# Reading an interface one edit at a time: a minibinder against a putative pre-16S rRNA nuclease

The target is a putative pre-16S rRNA nuclease from the Parcubacteria group, possibly one domain of the full protein. The binder is a minibinder of 67 residues. Every structure and every binding result described here is computed; none has been measured.

Target sequence: MKEYLGVDWGEKRIGLAVGNDEIKIATPFKTVANLEELLAVIEAEAIESLVIGDPRKMSGAAANNPLWLDFMARLQKKSACSVILLDERLSSLAADALPGTKKTKASRDEIAATLILQSYFDQVI

Starting design: QFLSAEKIERIERKLERMIERFGFETYREAIDYVRVLAEKRRDKGLDPDIYLLLIEILRRMEERAKQ

Predicted complex (target, then binder):
């Protein structure tokens, strides 16, 4: 696995982060509006694996969100990327270390995606 | 492990991209961030060596940027 995309899914916006298994540092990347824009990023950045925050782990209500279910079904049908769902109860220490929302142009969605991908690097690989 | 000049150069380009994406203004800021990652990994009982290597590479990049 070489190139990863961290994904913070939302109904109106999807935050993205990039990283790789060589340096294992997630960085904020961009925010996209929908699956089609996400698929374009996957192609342009030669992404091999997606690390997606699992909204179902945050509350039971998220498990039945039809927009989330539709997103996942369509993503799995249209993309050849490996998809990794991550339990998103992140360490606050990693969030504290980021240069963060005060200094960077990165949106809160992009920061959330960065934390998702960095948690994967810190805990899994 | 053995690092070729080609691999080091590739890593340096990725580190420059990281610096740009985070909006770091100095190599020192990037070094400080990577040190936190190394310490978190060590605190979990995992090998921090990749981050220690990146810190060394960043220090060399910092030295080259000085005049």
């Amino acid at each position: 696995m070489k190139e990863y995309l961290g994904v913070d899914w939302g109904e109106k916006r999807i935050g993205l982060a990039v990283g790789n298994d060589e340096i294992k540092i997630a960085t904020p990347f961009k925010t996209v509006a929908n699956l089609e824009e996400l698929l374009a990023v996957i192609e342009a950045e030669a992404i091999e694996s997606l690390v997606i925050g699992d909204p179902r782990k945050m509350s039971g209500a998220a498990a039945n969100n039809p927009l989330w279910l539709d997103f996942m079904a369509r993503l799995q049908k249209k993309s050849a990327c490996s998809v990794i769902l991550l339990d998103e109860r992140l360490s606050s220490l990693a969030a504290d270390a980021l240069p963060g929302t005060k200094k960077t142009k990165a949106s809160r969605d992009e920061i959330a995606a960065t934390l998702i991908l960095q948690s994967y690097f810190d805990q899994v690989i | 492990q053995f690092l070729s000049a080609e691999k080091i150069e590739r890593i340096e380009r990725k580190l420059e991209r990281m610096i740009e994406r985070f909006g770091f203004e100095t190599y020192r800021e990037a070094i400080d961030y990577v040190r936190v990652l190394a310490e978190k990994r060590r605190d979990k009982g995992l090998d921090p060596d990749i981050y220690l290597l990146l810190i060394e590479i960043l220090r060399r990049m910092e030295e080259r940027a000085k005049q």

The starting design is modelled as three helices lying against a patch of the target. Helix 1 runs along the target's Glu22-to-Pro28 stretch: the binder's Ile11 and Lys14 touch the target's Ile23, Met18 reaches Ile25 and Thr27, and Phe22 sits among Thr27, Pro28, Leu98 and Thr114. A short loop places the binder's Phe24 on the target's Pro99. Helix 2 brings Tyr33, Val36, Leu37 and Arg41 towards the target's Ala97, Leu98, Ile25, Gln118 and the chain end near Ile125. Helix 3 adds Tyr51 and Leu54, which face the target's Lys24, Ile23 and Ile25.

Each round makes one edit to the working design, the best version so far. An edit is carried forward only if it scores above that design.

## Round 1: p.Arg21Gln

Problem: Arg21, on the binder's helix 1, lies against the target's Thr27. Glutamine is also polar, but shorter and uncharged. Can it hold the same spot?

Solution: The edit scores below the working design, which keeps Arg21. The model offers no trustworthy placement for Gln21, so its new contacts can't be read. A plausible reason is that the shorter side chain covers Thr27 less well.

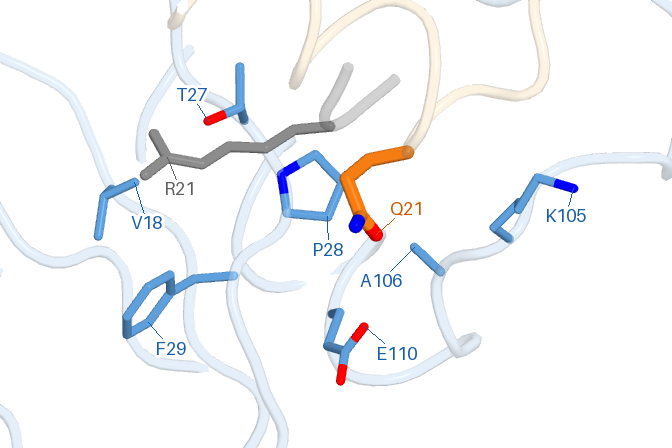
Close-up of p.Arg21Gln, with the old side chain gray, the new one orange and target residues including Val18, Thr27 and Pro28 blue. Throughout, dashed lines are the polar contacts of just the one model drawn; only those that persist from model to model count as bonds in the text.

## Round 2: p.Leu37Tyr

Problem: Leu37, on helix 2, nestles against the target's Ile25 and Gln118. Tyrosine brings a larger, aromatic side chain with a hydroxyl. Is there room for it?

Solution: Predicted binding is reduced, and Leu37 stays. Tyr37 has no reliably modelled position. Its extra bulk may simply be too much for a site that leucine fills.

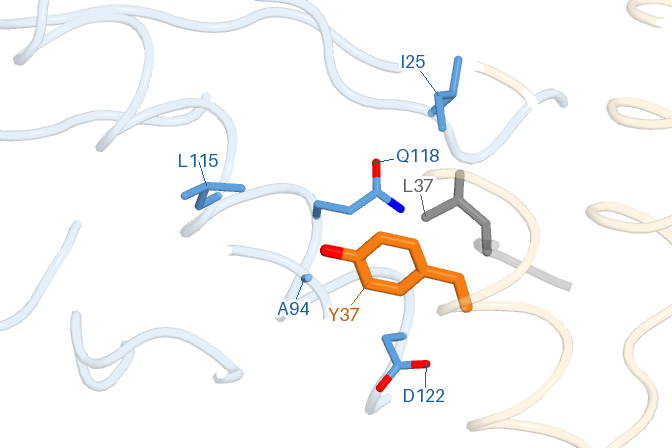
Close-up of p.Leu37Tyr, with the target's Ile25, Ala94, Leu115, Gln118 and Asp122.

## Round 3: p.Phe24Arg

Problem: Phe24 sits in the loop between helices 1 and 2 and rests on the target's Pro99. Arginine is long and charged. What happens when it replaces the aromatic ring?

Solution: The edit is predicted to be strongly harmful, so the working design still has Phe24. The pose of the variant is uncertain. The likely loss is the greasy, aromatic contact with proline, which a charged side chain replaces poorly.

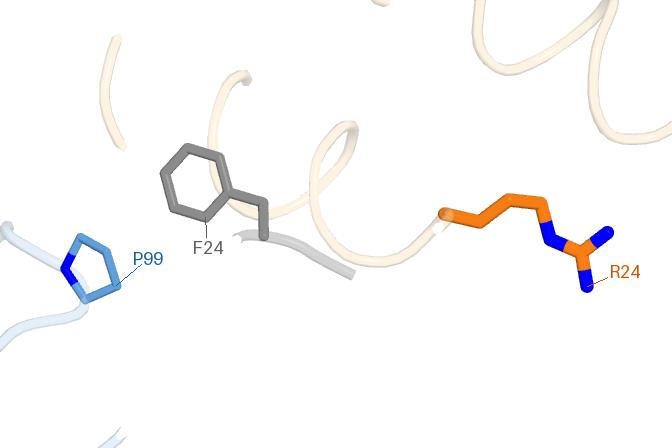
Close-up of p.Phe24Arg, the variant laid onto the earlier design's pose, with the target's Pro99.

## Round 4: p.Arg10Leu

Problem: Arg10, on helix 1, forms a salt bridge with the target's Glu22. Leucine can't do that, but it can make nonpolar contacts. Does the trade cost anything?

Solution: Predicted binding is essentially unchanged, and the working design keeps Arg10. Leu10 now rests on the target's Met1, while the binder's Tyr33 picks up a contact with Pro99. The new nonpolar contact may roughly offset the lost charge pairing.

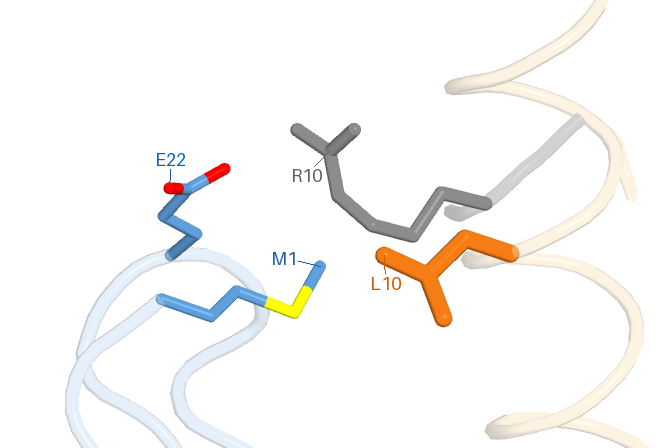
Close-up of p.Arg10Leu, with the target's Met1 and Glu22.

## Round 5: p.Leu54Met

Problem: Leu54, on helix 3, covers the target's Ile23 and Ile25. Methionine is nonpolar too, but unbranched and more flexible. Is that close enough?

Solution: It scores below the working design, and Leu54 remains. No dependable pose emerges for Met54, so the contacts leave the drop unexplained; the floppier shape may be part of it.

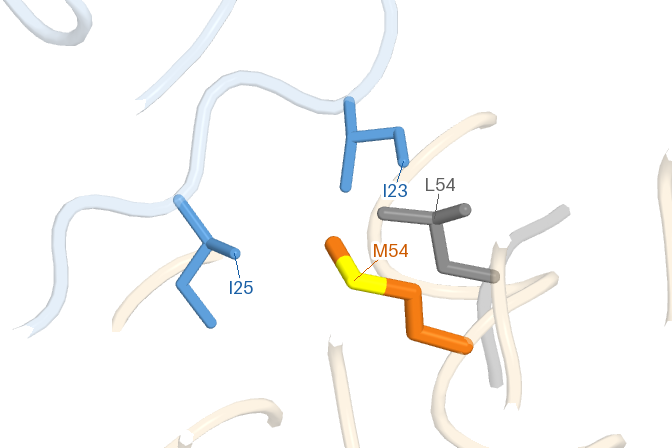
Close-up of p.Leu54Met, with the target's Ile23 and Ile25.

## Round 6: p.Glu29Arg

Problem: Glu29, near the start of helix 2, has no steady contact with the target, though the target's Lys103 lies in the neighbourhood. Does reversing its charge matter?

Solution: It is predicted to matter a great deal: the edit scores far below the working design, which retains Glu29. The model can't place Arg29 with confidence. One inference is that a second positive charge is unwelcome near Lys103, though the contacts alone don't account for so large a fall.

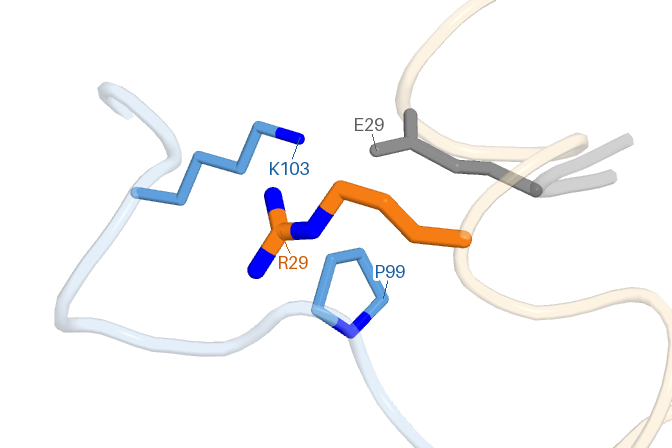
Close-up of p.Glu29Arg, the variant laid onto the earlier design's pose, with the target's Pro99 and Lys103.

## Round 7: p.Lys14Leu

Problem: Lys14, on helix 1, makes a salt bridge with the target's Glu3 and also touches Asn20 and Ile23. Leucine would give up the charge. Is the charge or the greasy surface worth more here?

Solution: Predicted binding is improved, and p.Lys14Leu is carried into the working design. Leu14 keeps the contact with Ile23 and drops the others, while the backbone of the binder's Phe22 gains a hydrogen bond to the target's Thr104. A nonpolar side chain probably suits Ile23 better than a charged one.

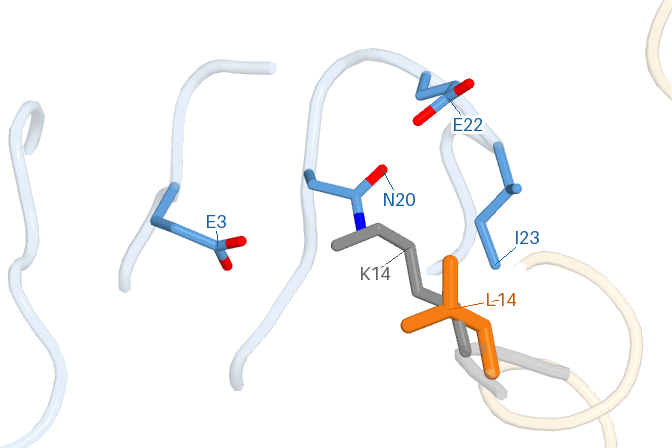
Close-up of p.Lys14Leu, with the target's Glu3, Asn20, Glu22 and Ile23.

## Round 8: p.Arg41Phe

Problem: Arg41, on helix 2, uses its side chain to hydrogen-bond to the backbone of the target's Phe121 and Ile125. Phenylalanine is large but has no polar group. Can bulk stand in for those bonds?

Solution: The edit falls far below the working design, so Arg41 stays. Phe41 can't be positioned reliably. Its side chain has no means of making the hydrogen bonds that arginine made, which is the simplest explanation.

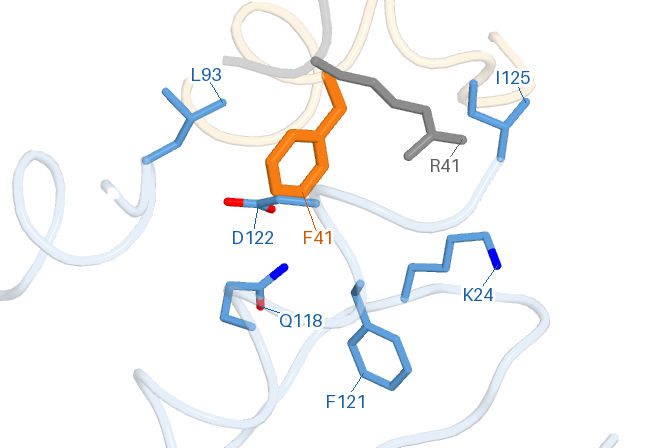
Close-up of p.Arg41Phe, with target residues including Gln118, Phe121, Asp122 and Ile125.

## Round 9: p.Arg41Lys

Problem: The same Arg41, with the same hydrogen bonds to the backbone of the target's Phe121 and Ile125, now becomes lysine. The positive charge remains on a slimmer side chain. Is the swap neutral?

Solution: It is predicted to be helpful, and p.Arg41Lys joins the working design. Lys41 keeps both hydrogen bonds and also lies against the target's Asp122. Elsewhere, the binder's Lys40 gains a salt bridge with Asp122 and Arg21 reaches Val18, while Lys7 and Glu29 lose salt bridges with Glu22 and Lys103. A positive charge that can still hydrogen-bond appears to suit this acidic corner, though the shifts elsewhere may contribute.

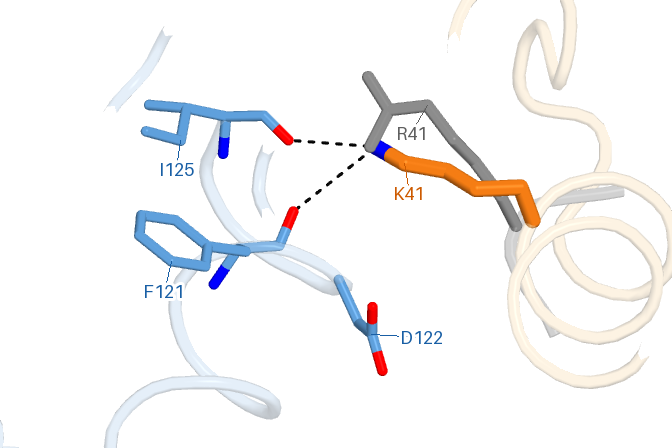
Close-up of p.Arg41Lys, with the target's Phe121, Asp122 and Ile125.

## Round 10: p.Lys40Arg

Problem: Lys40, on helix 2, now pairs with the target's Asp122. Arginine keeps the charge and can form more hydrogen bonds. Does the extra reach pay?

Solution: The score is about level with the working design, which keeps Lys40. Arg40 holds the salt bridge and adds hydrogen bonds to the target's Ser92, plus contact with Leu93. The added contacts bring no predicted gain, perhaps because they lie at the polar, exposed edge.

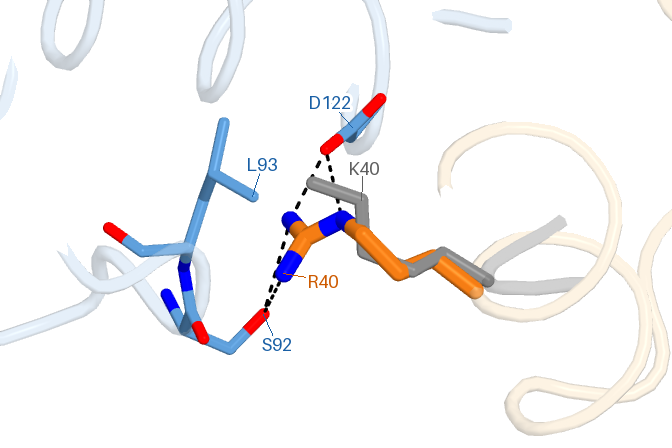
Close-up of p.Lys40Arg, with the target's Ser92, Leu93 and Asp122.

## Round 11: p.Leu54Phe

Problem: Leu54 still covers the target's Ile23 and Ile25 from helix 3. Phenylalanine would offer a broader nonpolar surface. Does more grease help?

Solution: Predicted binding is greatly reduced, and Leu54 is kept. The model commits to no clear position for Phe54. The ring is probably too bulky for this close contact.

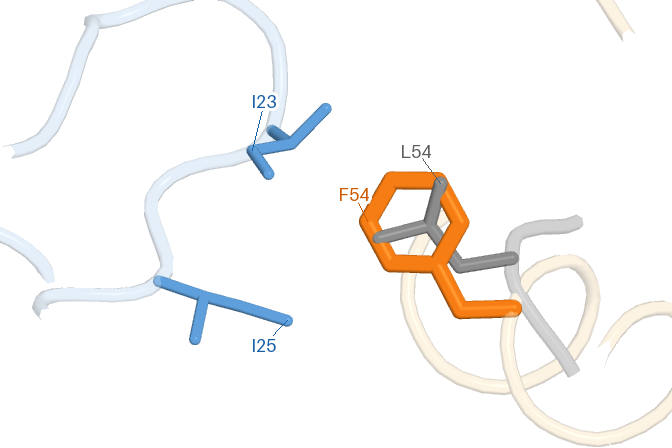
Close-up of p.Leu54Phe, with the target's Ile23 and Ile25.

## Round 12: p.Tyr33Asn

Problem: Tyr33, on helix 2, leans on the target's Leu98. Asparagine is much smaller and strongly polar. How much does the aromatic ring contribute?

Solution: The edit scores far below the working design, and Tyr33 remains. Asn33 has no well-supported pose. A small polar side chain likely leaves Leu98 poorly covered.

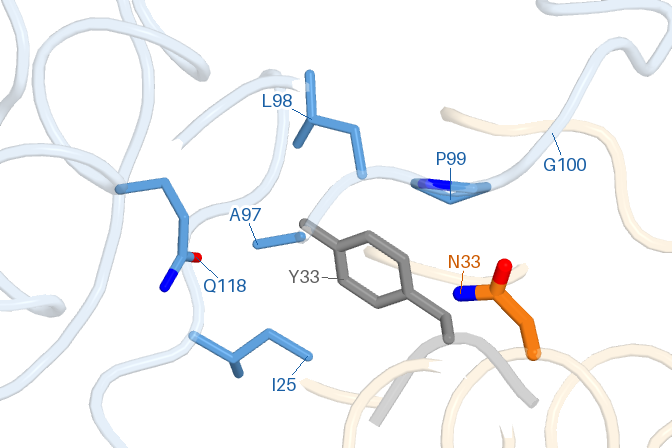
Close-up of p.Tyr33Asn, with target residues including Ile25, Ala97, Leu98 and Pro99.

## Round 13: p.Val34His

Problem: Val34, on helix 2, only grazes the target's Ile25. With so little contact at stake, is histidine tolerated?

Solution: No: the edit is predicted to be strongly harmful, and Val34 stays. The placement of His34 is unclear. A larger, polar ring may fit badly beside Ile25, but the slight original contact doesn't explain the size of the loss.

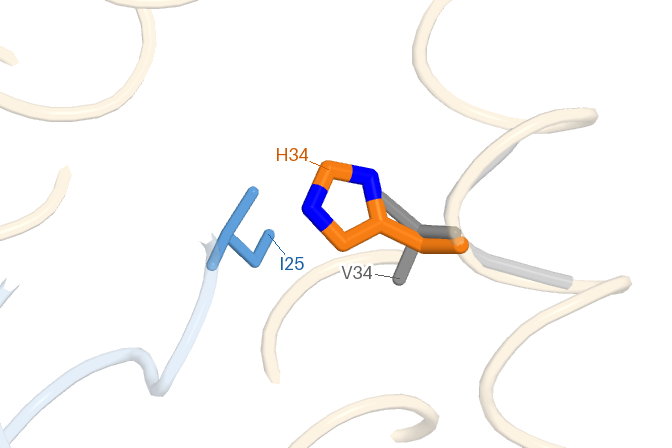
Close-up of p.Val34His, the variant laid onto the earlier design's pose, with the target's Ile25.

## Round 14: p.Arg10His

Problem: Arg10 still forms its salt bridge with the target's Glu22. Histidine is shorter and usually carries little charge at neutral pH. Can it do the same job?

Solution: It scores below the working design, so Arg10 is retained. His10 touches the target's Met1 and hydrogen-bonds to Glu22. Nearby, the binder's Lys7 gains a salt bridge with Glu22, while Lys40 loses the one with Asp122. Weaker charge pairing at position 10 is a fair guess at the cause.

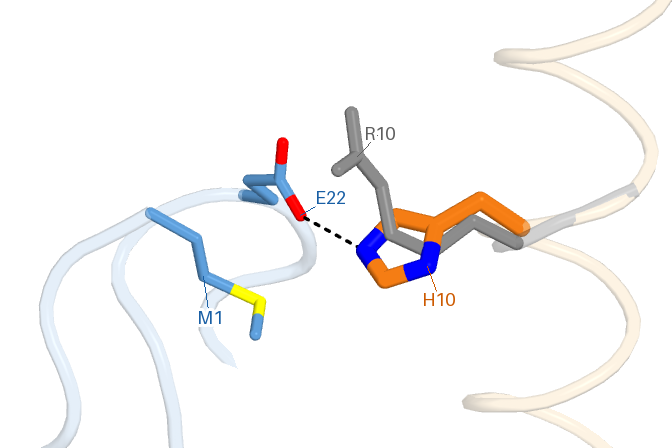
Close-up of p.Arg10His, with the target's Met1 and Glu22.

## Round 15: p.Lys40Ile

Problem: Lys40 pairs with the target's Asp122, and Leu93 is close by. Isoleucine would favour the nonpolar neighbour over the acidic one. Which matters more?

Solution: Predicted binding is reduced, and the working design keeps Lys40. Ile40 lies against the target's Leu93, Ala94 and Asp122. The binder's Glu29 regains its salt bridge with Lys103, and Lys44 now touches Asp122. Placing a nonpolar side chain beside an acidic residue, with no charge to answer it, is the likely weakness.

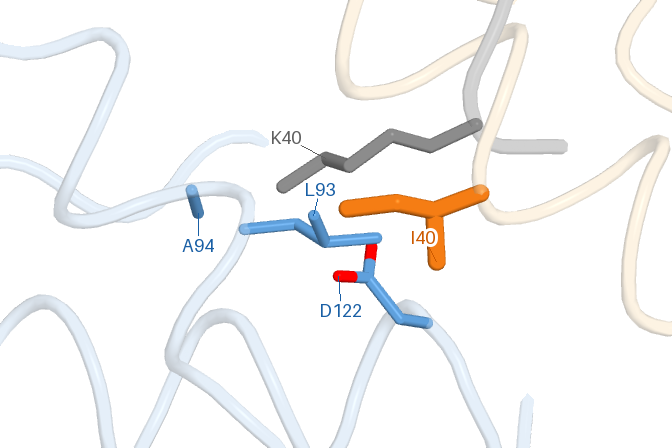
Close-up of p.Lys40Ile, with the target's Leu93, Ala94 and Asp122.

## Round 16: p.Leu37Val

Problem: Leu37 continues to fill the space by the target's Ile25 and Gln118. Valine is nonpolar as well, only smaller. Does such a modest trim register?

Solution: It does, with a score far below the working design, and Leu37 stays. No firm pose is available for Val37. The shorter side chain probably leaves the site underfilled.

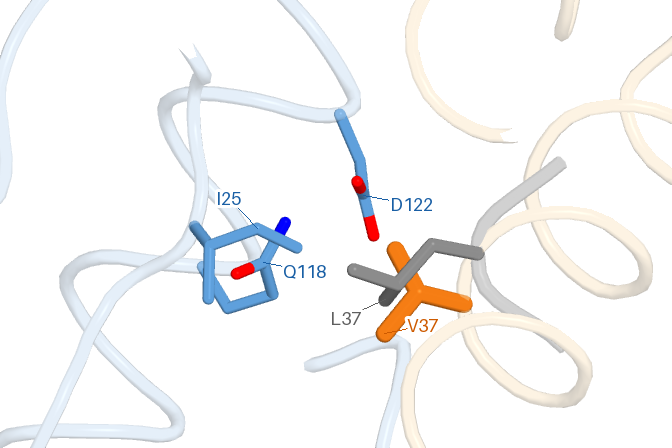
Close-up of p.Leu37Val, with the target's Ile25, Gln118 and Asp122.

## Round 17: p.Phe22Tyr

Problem: Phe22, near the end of helix 1, is surrounded by the target's Thr27, Pro28, Leu98, Pro99 and Thr114. Tyrosine adds just a hydroxyl. Is that a bonus or a burden?

Solution: The edit is predicted to be strongly harmful, and Phe22 is kept. Yet Tyr22 gains a side-chain hydrogen bond to the backbone of the target's Ala26 and a backbone hydrogen bond to Thr104, keeping most old contacts but not Pro99. The binder's Arg21 trades Val18 and Thr27 for Pro28, Lys7 pairs with Glu22, and Lys40 loses its pairing with Asp122. Burying a polar hydroxyl in a nonpolar site may cost more than its new bond returns.

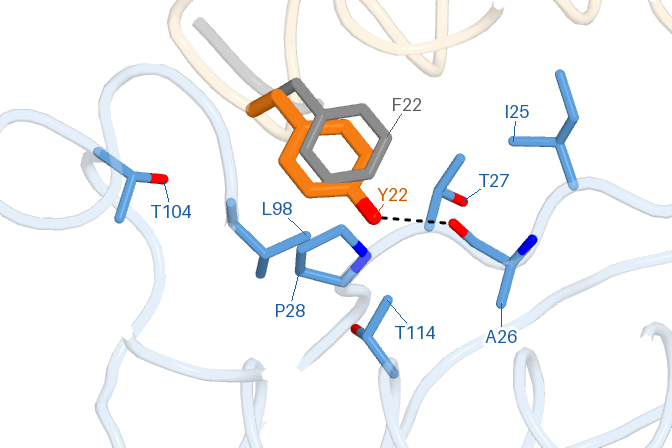
Close-up of p.Phe22Tyr, with target residues including Ala26, Thr27, Pro28 and Leu98.

## Round 18: p.Leu54Asn

Problem: Leu54 remains against the target's Ile23 and Ile25. Asparagine is similar in size but polar, so it gives up grease for hydrogen-bonding ability. Would you expect this spot to accept it?

Solution: The edit scores above the working design and is carried forward. Asn54 hydrogen-bonds through its side chain to the backbone of the target's Ile23 and still touches that residue. The binder's Leu15 also reaches Ile23, Val34 meets Ile25 and Lys40 rests on Leu93, though Lys40 loses its salt bridge with Asp122. The new hydrogen bond, which neither methionine nor phenylalanine could offer, is the likeliest reason.

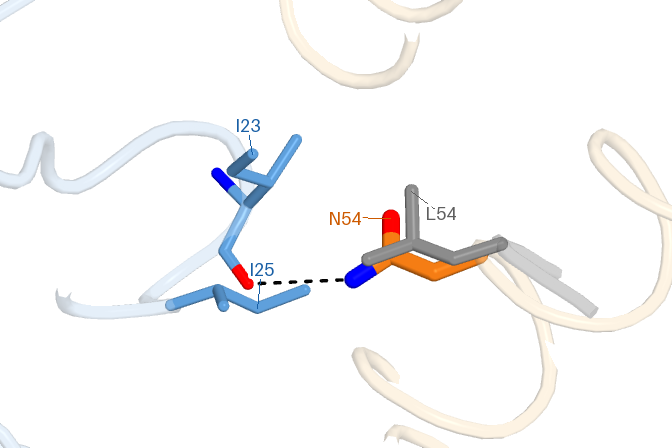
Close-up of p.Leu54Asn, with the target's Ile23 and Ile25.

## Round 19: p.Phe22Met

Problem: Phe22 now touches the target's Thr27, Pro28 and Pro99. Methionine is nonpolar but not aromatic. Does this site need a ring?

Solution: Apparently not: the edit is predicted to be harmless, with a score about equal to the working design, which keeps Phe22. Met22 touches the same three residues. Nonpolar bulk seems to be what counts.

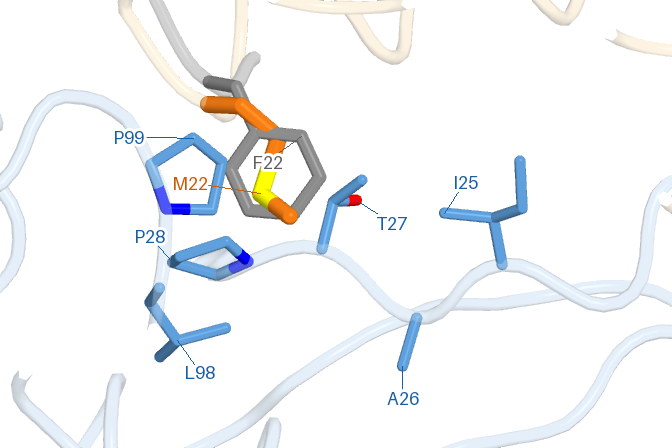
Close-up of p.Phe22Met, with target residues including Thr27, Pro28, Leu98 and Pro99.

## The final design

The best design overall carries p.Lys14Leu + p.Arg41Lys + p.Leu54Asn, and it scores far above the starting design. Its interface is modelled with confidence.

Final design: QFLSAEKIERIERLLERMIERFGFETYREAIDYVRVLAEKKRDKGLDPDIYLLNIEILRRMEERAKQ

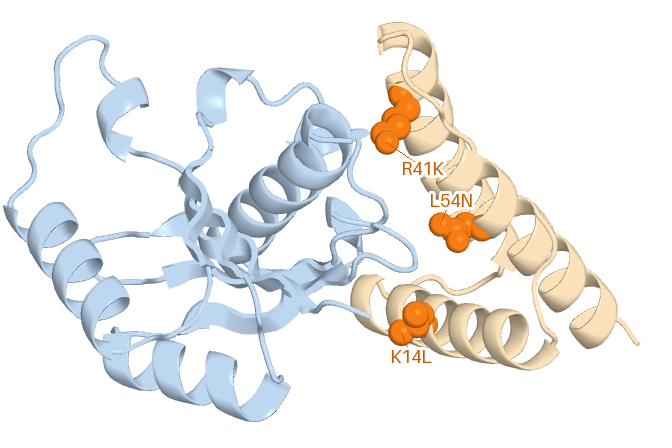
The whole final complex, with the target pale blue, the binder pale orange and the side chains that differ from the start shown as orange spheres.

## What this target wants from a binder

The predictions favor a nonpolar core with polar contacts around it. At binder position 22, facing the target's Thr27, Pro28 and Pro99, phenylalanine and methionine score alike, while tyrosine is far worse: keep it greasy and leave out the hydroxyl. Position 37, by Ile25 and Gln118, favors leucine; valine and tyrosine both lose ground, which suggests a close fit. Aromatic side chains at 24 and 33 suit Pro99 and Leu98, and the polar replacements tried there are strongly disfavored. Position 34 favors a small nonpolar residue over histidine.

The target's Ile23 gets two different answers. From helix 1, position 14 favors leucine over lysine. From helix 3, position 54 favors asparagine, which can hydrogen-bond to the backbone of Ile23, over leucine, methionine and especially phenylalanine.

Near the target's chain end, position 41 favors a positive side chain that hydrogen-bonds to the backbone of Phe121 and Ile125, with lysine ahead of arginine and phenylalanine far behind. Position 40 accepts lysine or arginine but not isoleucine, although its salt bridge with Asp122 comes and goes. At position 10, by Glu22, arginine and leucine score alike and histidine worse, so charge helps there without being essential. Arginine at 21 is preferred to glutamine, and a positive charge at 29, near Lys103, is best avoided.

Two cautions remain. Many of the losing variants have no reliable pose, so their reasons are inferences from side-chain chemistry. And contacts often shift far from an edit, so a gained bond alone doesn't promise a better score, as Tyr22 and Arg40 show.